Researcher: The target is an EthD domain-containing protein.

Target sequence: MPATVTLIYPLPTDTNAKPFDFTYYAEKHMPMVYEYWSSVGMTGYKVTKLEADSGYSTLCTLEWESAAAFRTAHSNQDVSTKIFGDIPNFSTVSPGIFVVGEVVASK

Starting binder: QESLAEELFRAYYEYSGISEEEARKMFENIKDNEDLLNLLFSLVYAILKKDNEEKAEEFYKKFGKKFQ

In silico complex, binder last:
């Protein structure tokens, strides 16, 4: 069953903090993630800039062949460290939501 | 008496710069979310590894068996 992995980054509470760096995320971070994970079941991704009054800056949706494929890929500590350790290059905060789900409908 | 998940979250809290109120809310929402706890482990480990490899090794020894 196809799966999605959803990450949502909150807006920093410090209004002087650097905003989420969408350029780095789209041009550096996500291509690196895809390079690591495309061979192990990641099939695509979408990055969405959220409206500021939502309280969140960024939604990232990863598309996967299955939840099991994601869990196997995520268990590789060396890769996970590179992927999630890159967060400081584009965000001052970690995701506040990180969830895995099965796709029940799409168009 | 502090759980291992709580100690991991405290290490993230020191990195994040979020308010104590926001930190408490986040911990209540994530304390049973193994996927997010594993992400936080990887994030903190990577930060420590760039800053101080000895601290990173101590962190890995304490949390890596549970959260990687």
């Amino acid at each position: 069953m196809p799966a999605t992995v959803t990450l949502i980054y909150p807006l920093p509470t410090d209004t002087n903090a650097k905003p989420f760096d969408f350029t780095y995320y789209a041009e550096k971070h996500m291509p690196m993630v895809y390079e690591y994970w495309s061979s192990v079941g990641m099939t695509g991704y979408k990055v969405t800039k959220l409206e500021a009054d939502s309280g969140y800056s960024t939604l990232c949706t990863l598309e996967w062949e299955s939840a099991a494929a994601f869990r196997t890929a995520h268990s590789n500590q060396d890769v996970s460290t590179k992927i999630f350790g890159d967060i400081p290059n584009f965000s001052t905060v970690s995701p506040g939501i990180f969830v895995v789900g099965e796709v029940v409908a799409s168009k | 008496q502090e759980s291992l998940a709580e100690e991991l979250f405290r290490a993230y809290y020191e990195y994040s710069g979020i308010s104590e109120e926001e930190a408490r809310k986040m911990f209540e929402n994530i304390k049973d979310n193994e996927d997010l706890l594993n992400l936080l482990f990887s994030l903190v480990y990577a930060i420590l590894k760039k800053d101080n490899e000895e601290k990173a090794e101590e962190f890995y020894k304490k949390f890596g068996k549970k959260f990687q």

All structures and binding outcomes here are computational predictions, not assay measurements.

What verdict would you give the binder swaps Y12F+Y60Q?

Modeller: Unfavourable; predicted binding goes down. In the starting binder, Tyr12 in helix 1 hydrogen-bonds to target Ser94, and Tyr60 in helix 4 rests against target Gln77. The variant has no reliable docked position. Phenylalanine lacks the bonding hydroxyl and glutamine lacks the ring, so either swap could be responsible.

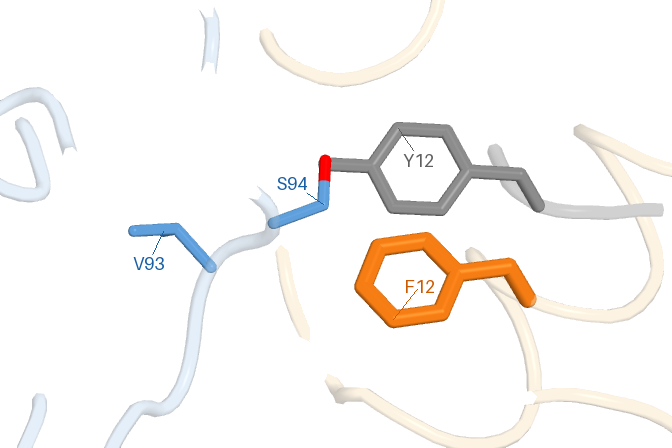
Y12F near target Val93 and Ser94, with the old side chain gray, the new one orange and target residues blue. Throughout, dashed lines are the polar contacts of just the one model drawn; the discussion ignores those that don't recur across predictions.

Researcher: What would you expect if A46G were applied to the starting binder?

Modeller: Expect stronger binding, probably. Ala46 in binder helix 3 sits against target Gly85, whereas glycine only grazes target Thr81 and Gly85. Removing the methyl may let the helices settle together more comfortably, although binder Asn33 loses its backbone bond to target Phe98 and binder Leu43 leaves target Pro88. This variant becomes the parent, the design that further swaps build on.

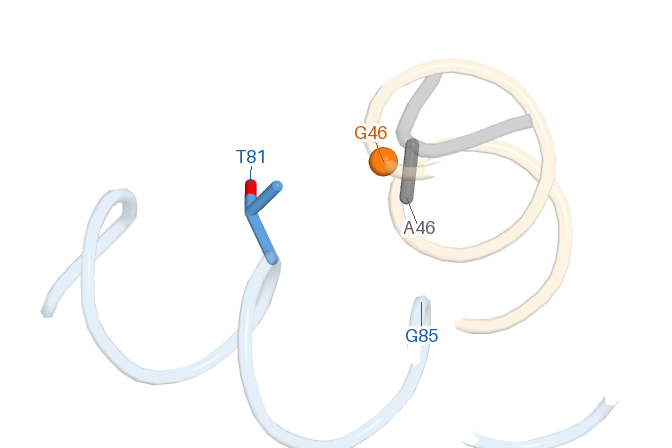
A46G beside target Thr81 and Gly85.

Researcher: Would N33D+L43D be a gain or a loss?

Modeller: A large predicted loss. The parent's loop residue Asn33 only brushes target Phe98, while its Leu43 in helix 3 leans on target Ile87. No convincing complex emerges for the variant. Burying a carboxylate against a nonpolar surface is a likely cost, though the swaps are not separated.

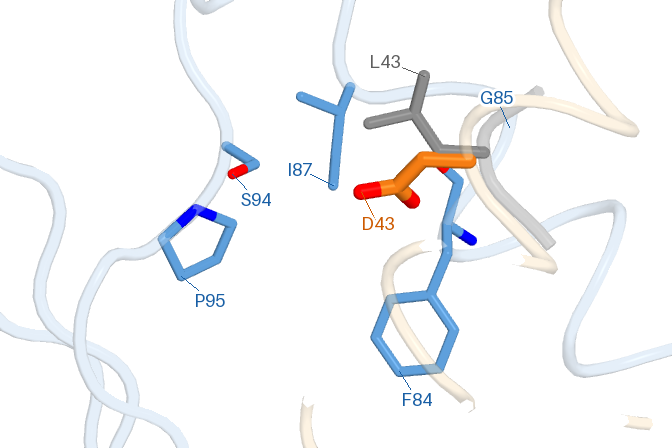
L43D laid onto the parent's pose, with target Phe84, Ile87 and Pro95.

Researcher: Is the binder improved by N29R+S42H?

Modeller: It appears so, by a wide predicted margin. Binder position 29 in helix 2 makes no lasting target contact before or after. In helix 3, Ser42 touched only target Phe84; histidine keeps that contact, reaches target Gln77, Ser80 and Thr81, and hydrogen-bonds to Gln77 and Thr81. A ring with polar nitrogens plausibly suits this mixed surface, though Arg29 may contribute too. Binder Asn38 also gains hydrogen bonds to target His74 and Gln77, and binder Leu43 regains target Pro88. Both swaps join the parent.

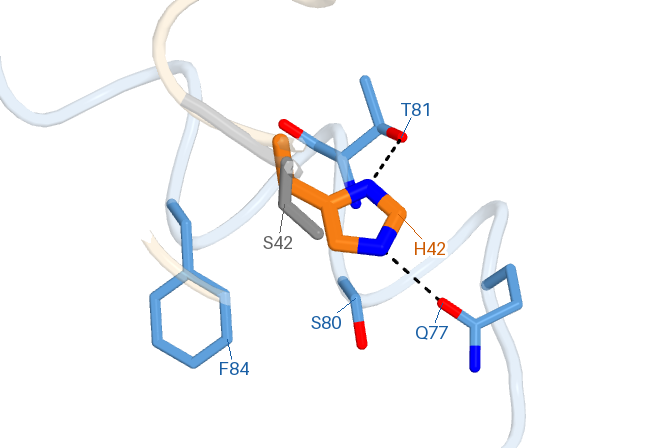
S42H among target Gln77, Ser80, Thr81 and Phe84.

Researcher: What is your verdict on E22M+M26V+L39N+H42I?

Modeller: Very unfavourable; modelled binding falls steeply, with no dependable placement. The swaps remove the side chains behind binder Glu22's hydrogen bond to target Thr13 and binder His42's polar network. They also put an amide where binder Leu39 met the target's nonpolar Phe84, Ile87, Pro95 and Phe98. Binder Met26 had only glancing contacts. Several chemical mismatches may add up.

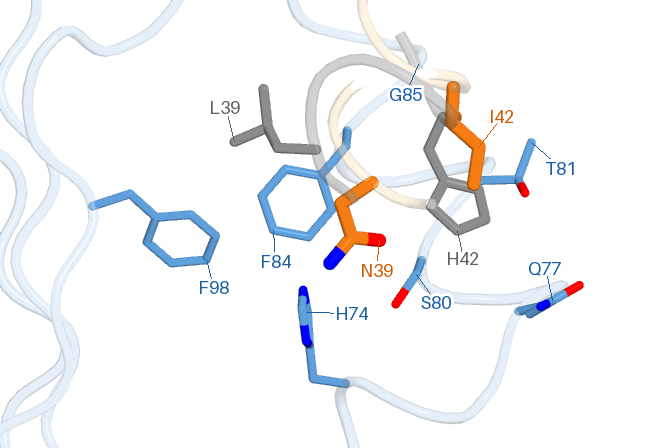
L39N+H42I with target Gln77, Thr81, Phe84 and Phe98.

Researcher: What would you expect from L36K alone?

Modeller: Expect much weaker binding, likely. Leu36 in binder helix 3 lies against target Phe98, and with lysine the binder cannot be placed reliably. In this parent, a flexible, charged side chain seems a poor substitute beside that ring.

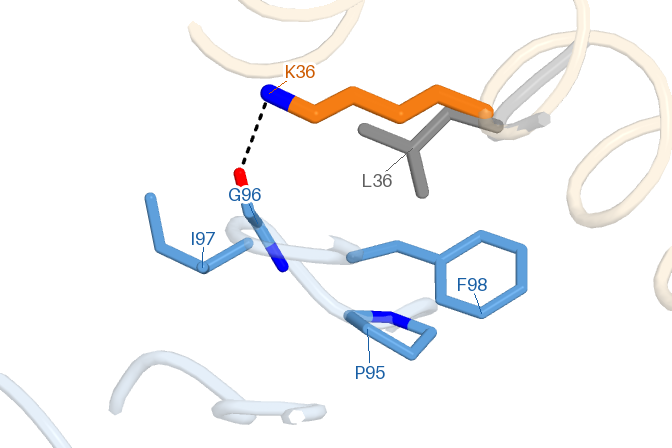
L36K beside target Pro95, Gly96, Ile97 and Phe98.

Researcher: Would E22N+L36I+H42N+Y45L be a gain or a loss?

Modeller: A heavy loss in the prediction. Each swap alters a contact: binder Glu22 with target Thr13, binder Leu36 with target Phe98, and binder His42 and Tyr45 around target Thr81. Losing both rings may thin the packing along the target helix, but the variant's placement is too uncertain to tell.

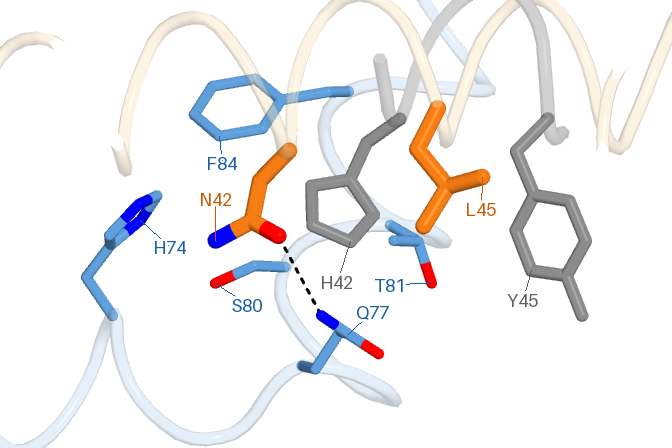
H42N+Y45L near target Gln77, Ser80, Thr81 and Phe84.

Researcher: Does I18L+D35N+L43M+Q68I improve the binder?

Modeller: It appears not; predicted binding worsens. In the binder, loop residue Leu18 reaches target Thr92, Met43 adds target Ser94 to its Ile87 and Pro88 contacts, and terminal Ile68 stays on target Gln77. Asn35 in helix 3 still meets target Phe98 but, being neutral, loses aspartate's salt bridge to target Arg71. That may outweigh the added packing, though hydrogen bonds rearrange elsewhere too.

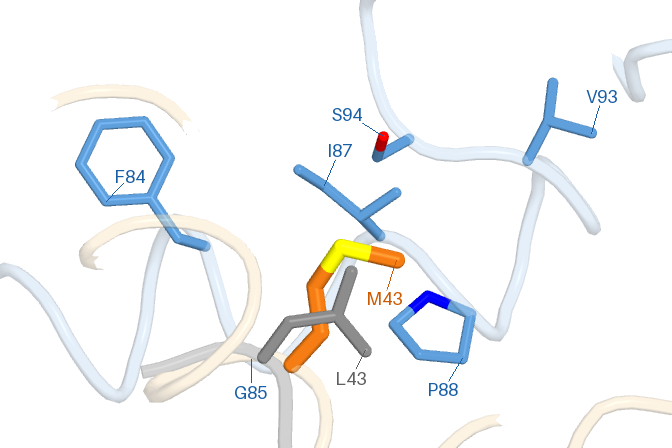
L43M with target Ile87, Pro88 and Ser94.

Researcher: How would you judge I30N+N38Y?

Modeller: Unfavourable; computed binding drops. Binder position 30, previously out of steady contact, now skims target Gly96. Binder Tyr38 spreads over target His74, Gln77, Ser80 and Phe84, trading asparagine's hydrogen bonds for ones to Ser80 and the His74 backbone. Binder His42 loses its bond to the target's Thr81 backbone, so the bulky ring may disturb its neighbour. More contact need not mean a better fit.

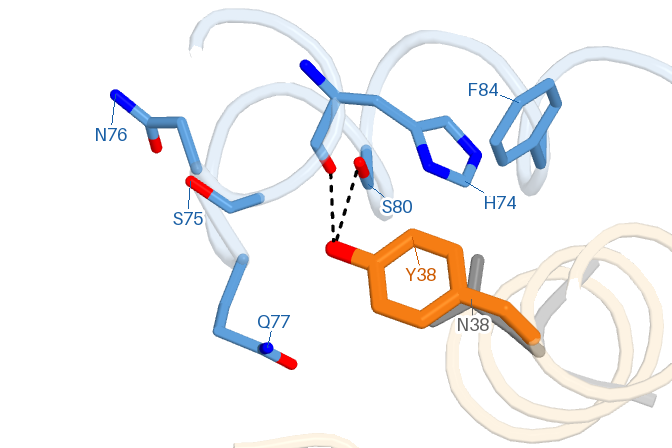
N38Y among target His74, Gln77, Ser80 and Phe84.

Researcher: What should I expect from N38H+L43M?

Modeller: Expect far weaker binding, probably. Binder His38 hardly reaches target His74 and keeps none of asparagine's hydrogen bonds. Binder residue 43 leaves target Ile87 and Pro88 for Phe84, Pro95 and Phe98, and the whole binder shifts. Either change might unseat helix 3.

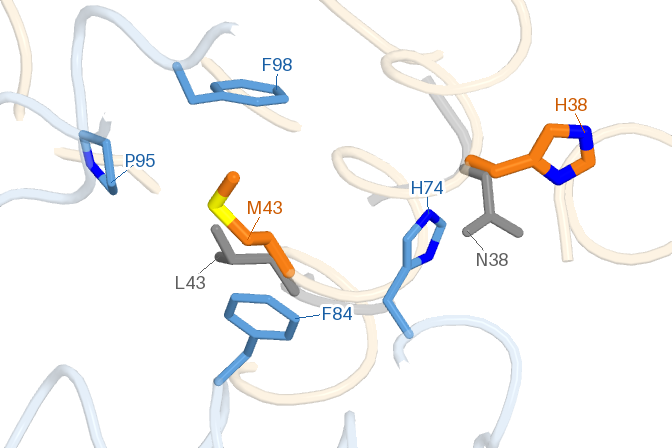
N38H+L43M with target His74, Phe84, Pro95 and Phe98, the old binder laid onto the new pose.

Researcher: Is S16Y+G46S a gain or a loss?

Modeller: A large loss, as modelled. Tyr16 in binder helix 1 firms up a faint contact with target Thr92, and binder Ser46 presses on target Gly85. Meanwhile binder Asn38 and His42 lose their respective bonds to target Gln77 and the Thr81 backbone. Since alanine also trailed glycine, a side chain at 46 may prop the helices apart, but Tyr16 could share the blame.

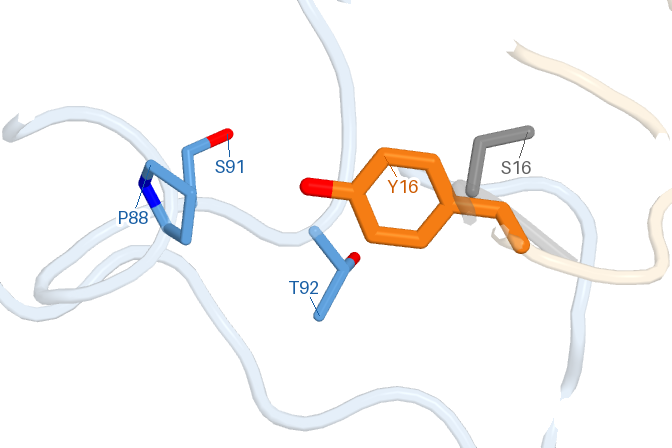
S16Y near target Pro88, Ser91 and Thr92.

Researcher: Is the binder improved by N38S+Q68P?

Modeller: It appears not; predicted binding worsens sharply. Binder Ser38 seems too short to bridge target His74 and Gln77 as asparagine did. The binder's terminal residue moves from target Gln77 to Ser75. Gln77 now bonds to binder Tyr60, Gly64 and Phe67 instead of Asn38 and His42, apparently a poor exchange.

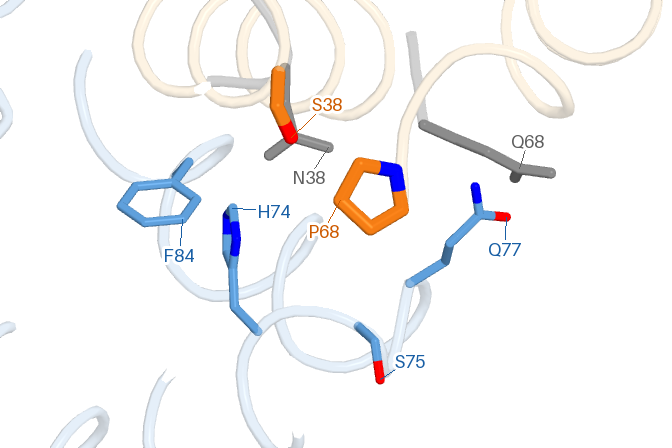
N38S+Q68P with target His74, Ser75 and Gln77.

Researcher: What verdict would you give D35S+L43F?

Modeller: Unfavourable; predicted binding goes down. Binder Ser35 stays against target Phe98 but gives up the salt bridge to target Arg71. Binder Phe43 keeps target Ile87 and Pro88 and extends onto the target loop from Thr92 to Ser94, while the binder shifts. The missing charge pair or the larger ring could explain the decline.

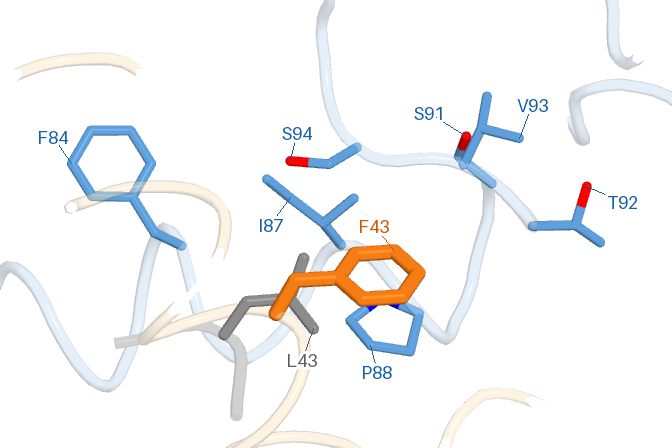
L43F with target Ile87, Pro88, Thr92, Val93 and Ser94.

Researcher: What would you expect with D35E+N38V+L40V+K50L?

Modeller: Expect much weaker binding, likely. These helix 3 swaps leave no trustworthy bound structure. Binder Glu35 keeps the charge that paired with target Arg71 but lengthens its reach, and binder Val38 cannot make asparagine's side-chain hydrogen bonds. Binder Leu40 and Lys50 had only marginal contacts. Valine is also a weak helix former, so the helix itself may suffer.

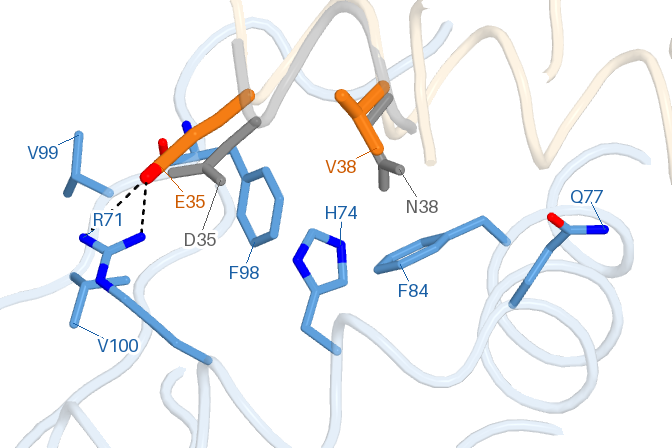
D35E+N38V near target Arg71, His74, Gln77 and Phe98.

Researcher: Would L43M by itself be a gain or a loss?

Modeller: A large predicted loss. Binder Leu43 rested on target Ile87 and Pro88; methionine keeps Ile87 but turns toward target Phe84, Pro95 and Phe98, the patch that binder Leu39 occupies. Hydrogen bonds to target Gln77 and the Thr81 and Ser94 backbones disappear. Crowding beside Leu39 is a possible cause.

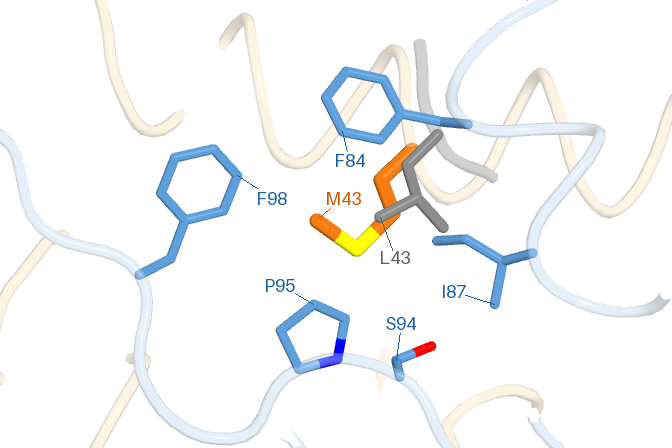
L43M with target Phe84, Ile87, Pro95 and Phe98, the old binder laid onto the new pose.

Researcher: Does L39I improve the binder?

Modeller: It appears not; predicted binding hardly changes, and the parent stays. Binder Ile39 holds target Phe84, Pro95 and Phe98 but releases Ile87. Binder Tyr12 switches its backbone partner from target Ser94 to Thr92, binder Glu22 gains contacts at target Pro12 and Thr13, and binder Asn38 loses its bond to target Gln77. These changes seem to balance, so that last bond is not indispensable.

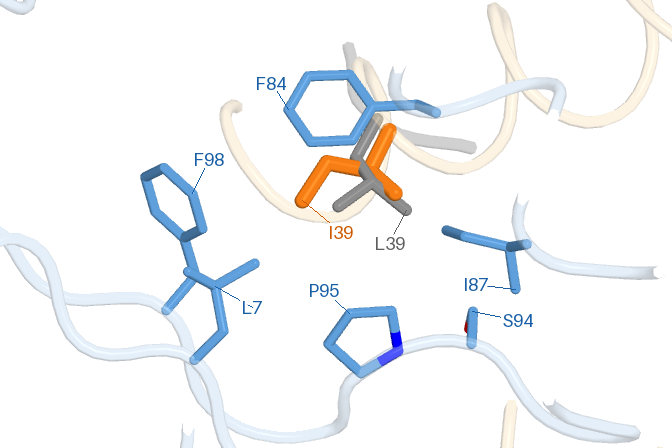
L39I among target Phe84, Ile87, Pro95 and Phe98.

Researcher: Your verdict on I18L+E22H+L39V+Q68F?

Modeller: Strongly unfavourable; computed binding falls a long way. Binder Leu18 and His22 pick up target Asp14, with His22 still bonded to target Thr13, and binder Phe68 stays on target Gln77. The smaller Val39 loses target Ile87, and binder Asn38 and His42 both lose their bonds to Gln77. Isoleucine shed Ile87 without penalty, so the wider damage around Gln77 may matter more.

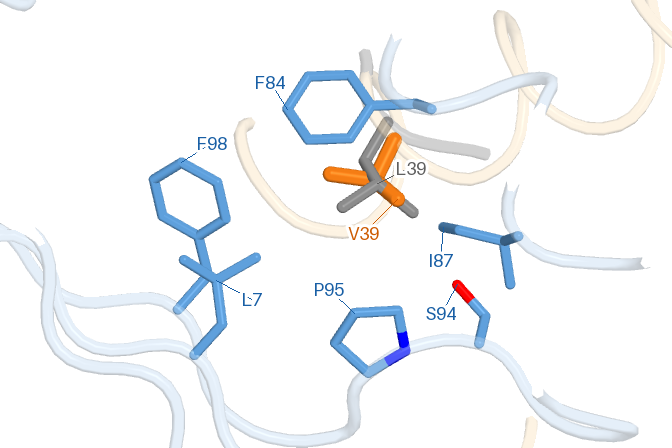
L39V among target Phe84, Ile87, Pro95 and Phe98.

Researcher: What would you expect from E22D+L36K+L39I+L43M?

Modeller: Expect stronger binding, probably, making this the new parent. Binder Asp22 keeps glutamate's hold on target Thr13 and adds target Pro12 and hydrogen bonds to the Thr13 and Asp14 backbones; a shorter acid may fit that loop more snugly. Binder Lys36 leaves target Phe98 to lie on Ile97 and bond to the Gly96 backbone. Binder Ile39 covers target Phe84, Pro95 and Phe98, while binder Met43 takes target Ile87, Pro88 and Ser94. The hydrogen bonds of binder Asn38 and His42 survive.

Alone, L36K and L43M were predicted to be very harmful and L39I neutral, so their effects seem to depend on context. Ile39 may leave Met43 room at target Ile87. E22D never appears alone and cannot be given the credit.

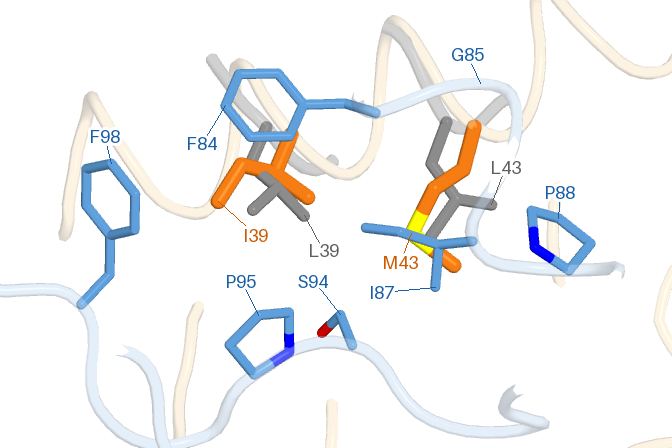
L39I+L43M with target Phe84, Ile87, Pro88, Ser94, Pro95 and Phe98.

Researcher: Which design is best overall?

Modeller: This latest one, carrying E22D+N29R+L36K+L39I+S42H+L43M+A46G. It is predicted to bind far better than the start, with a confidently modelled interface.

Final binder: QESLAEELFRAYYEYSGISEEDARKMFERIKDNEDKLNILFHMVYGILKKDNEEKAEEFYKKFGKKFQ

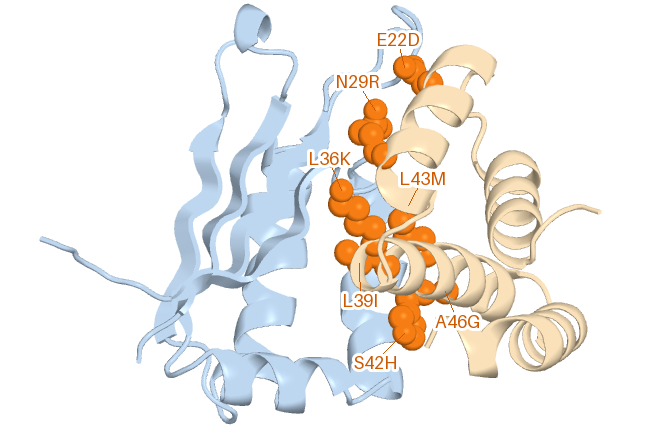
The whole final complex, with the target pale blue, the binder pale orange and side chains that differ from the start as orange spheres.

Researcher: What does this target want from a binder?

Modeller: The predictions favour an interface carried by binder helix 3. They favour aspartate at 35 for target Arg71, asparagine at 38 for target His74 and Gln77, histidine at 42 for target Gln77, Thr81 and Phe84, and glycine at 46 opposite target Gly85. Binder positions 39 and 43 do best with medium-sized nonpolar side chains that share out the target's Phe84, Ile87, Pro88, Pro95 and Phe98. At the edges, the best design keeps binder Tyr12 and an acid at 22 for hydrogen bonds to the target's loops.

Variants with polar residues at 39 or 43, no charge at 35, or replacements for Asn38 or His42 were all predicted to bind worse, though each carried other swaps too. The predictions also argue against adding Lys36 or Met43 singly: they are favoured only together, alongside Asp22 and Ile39.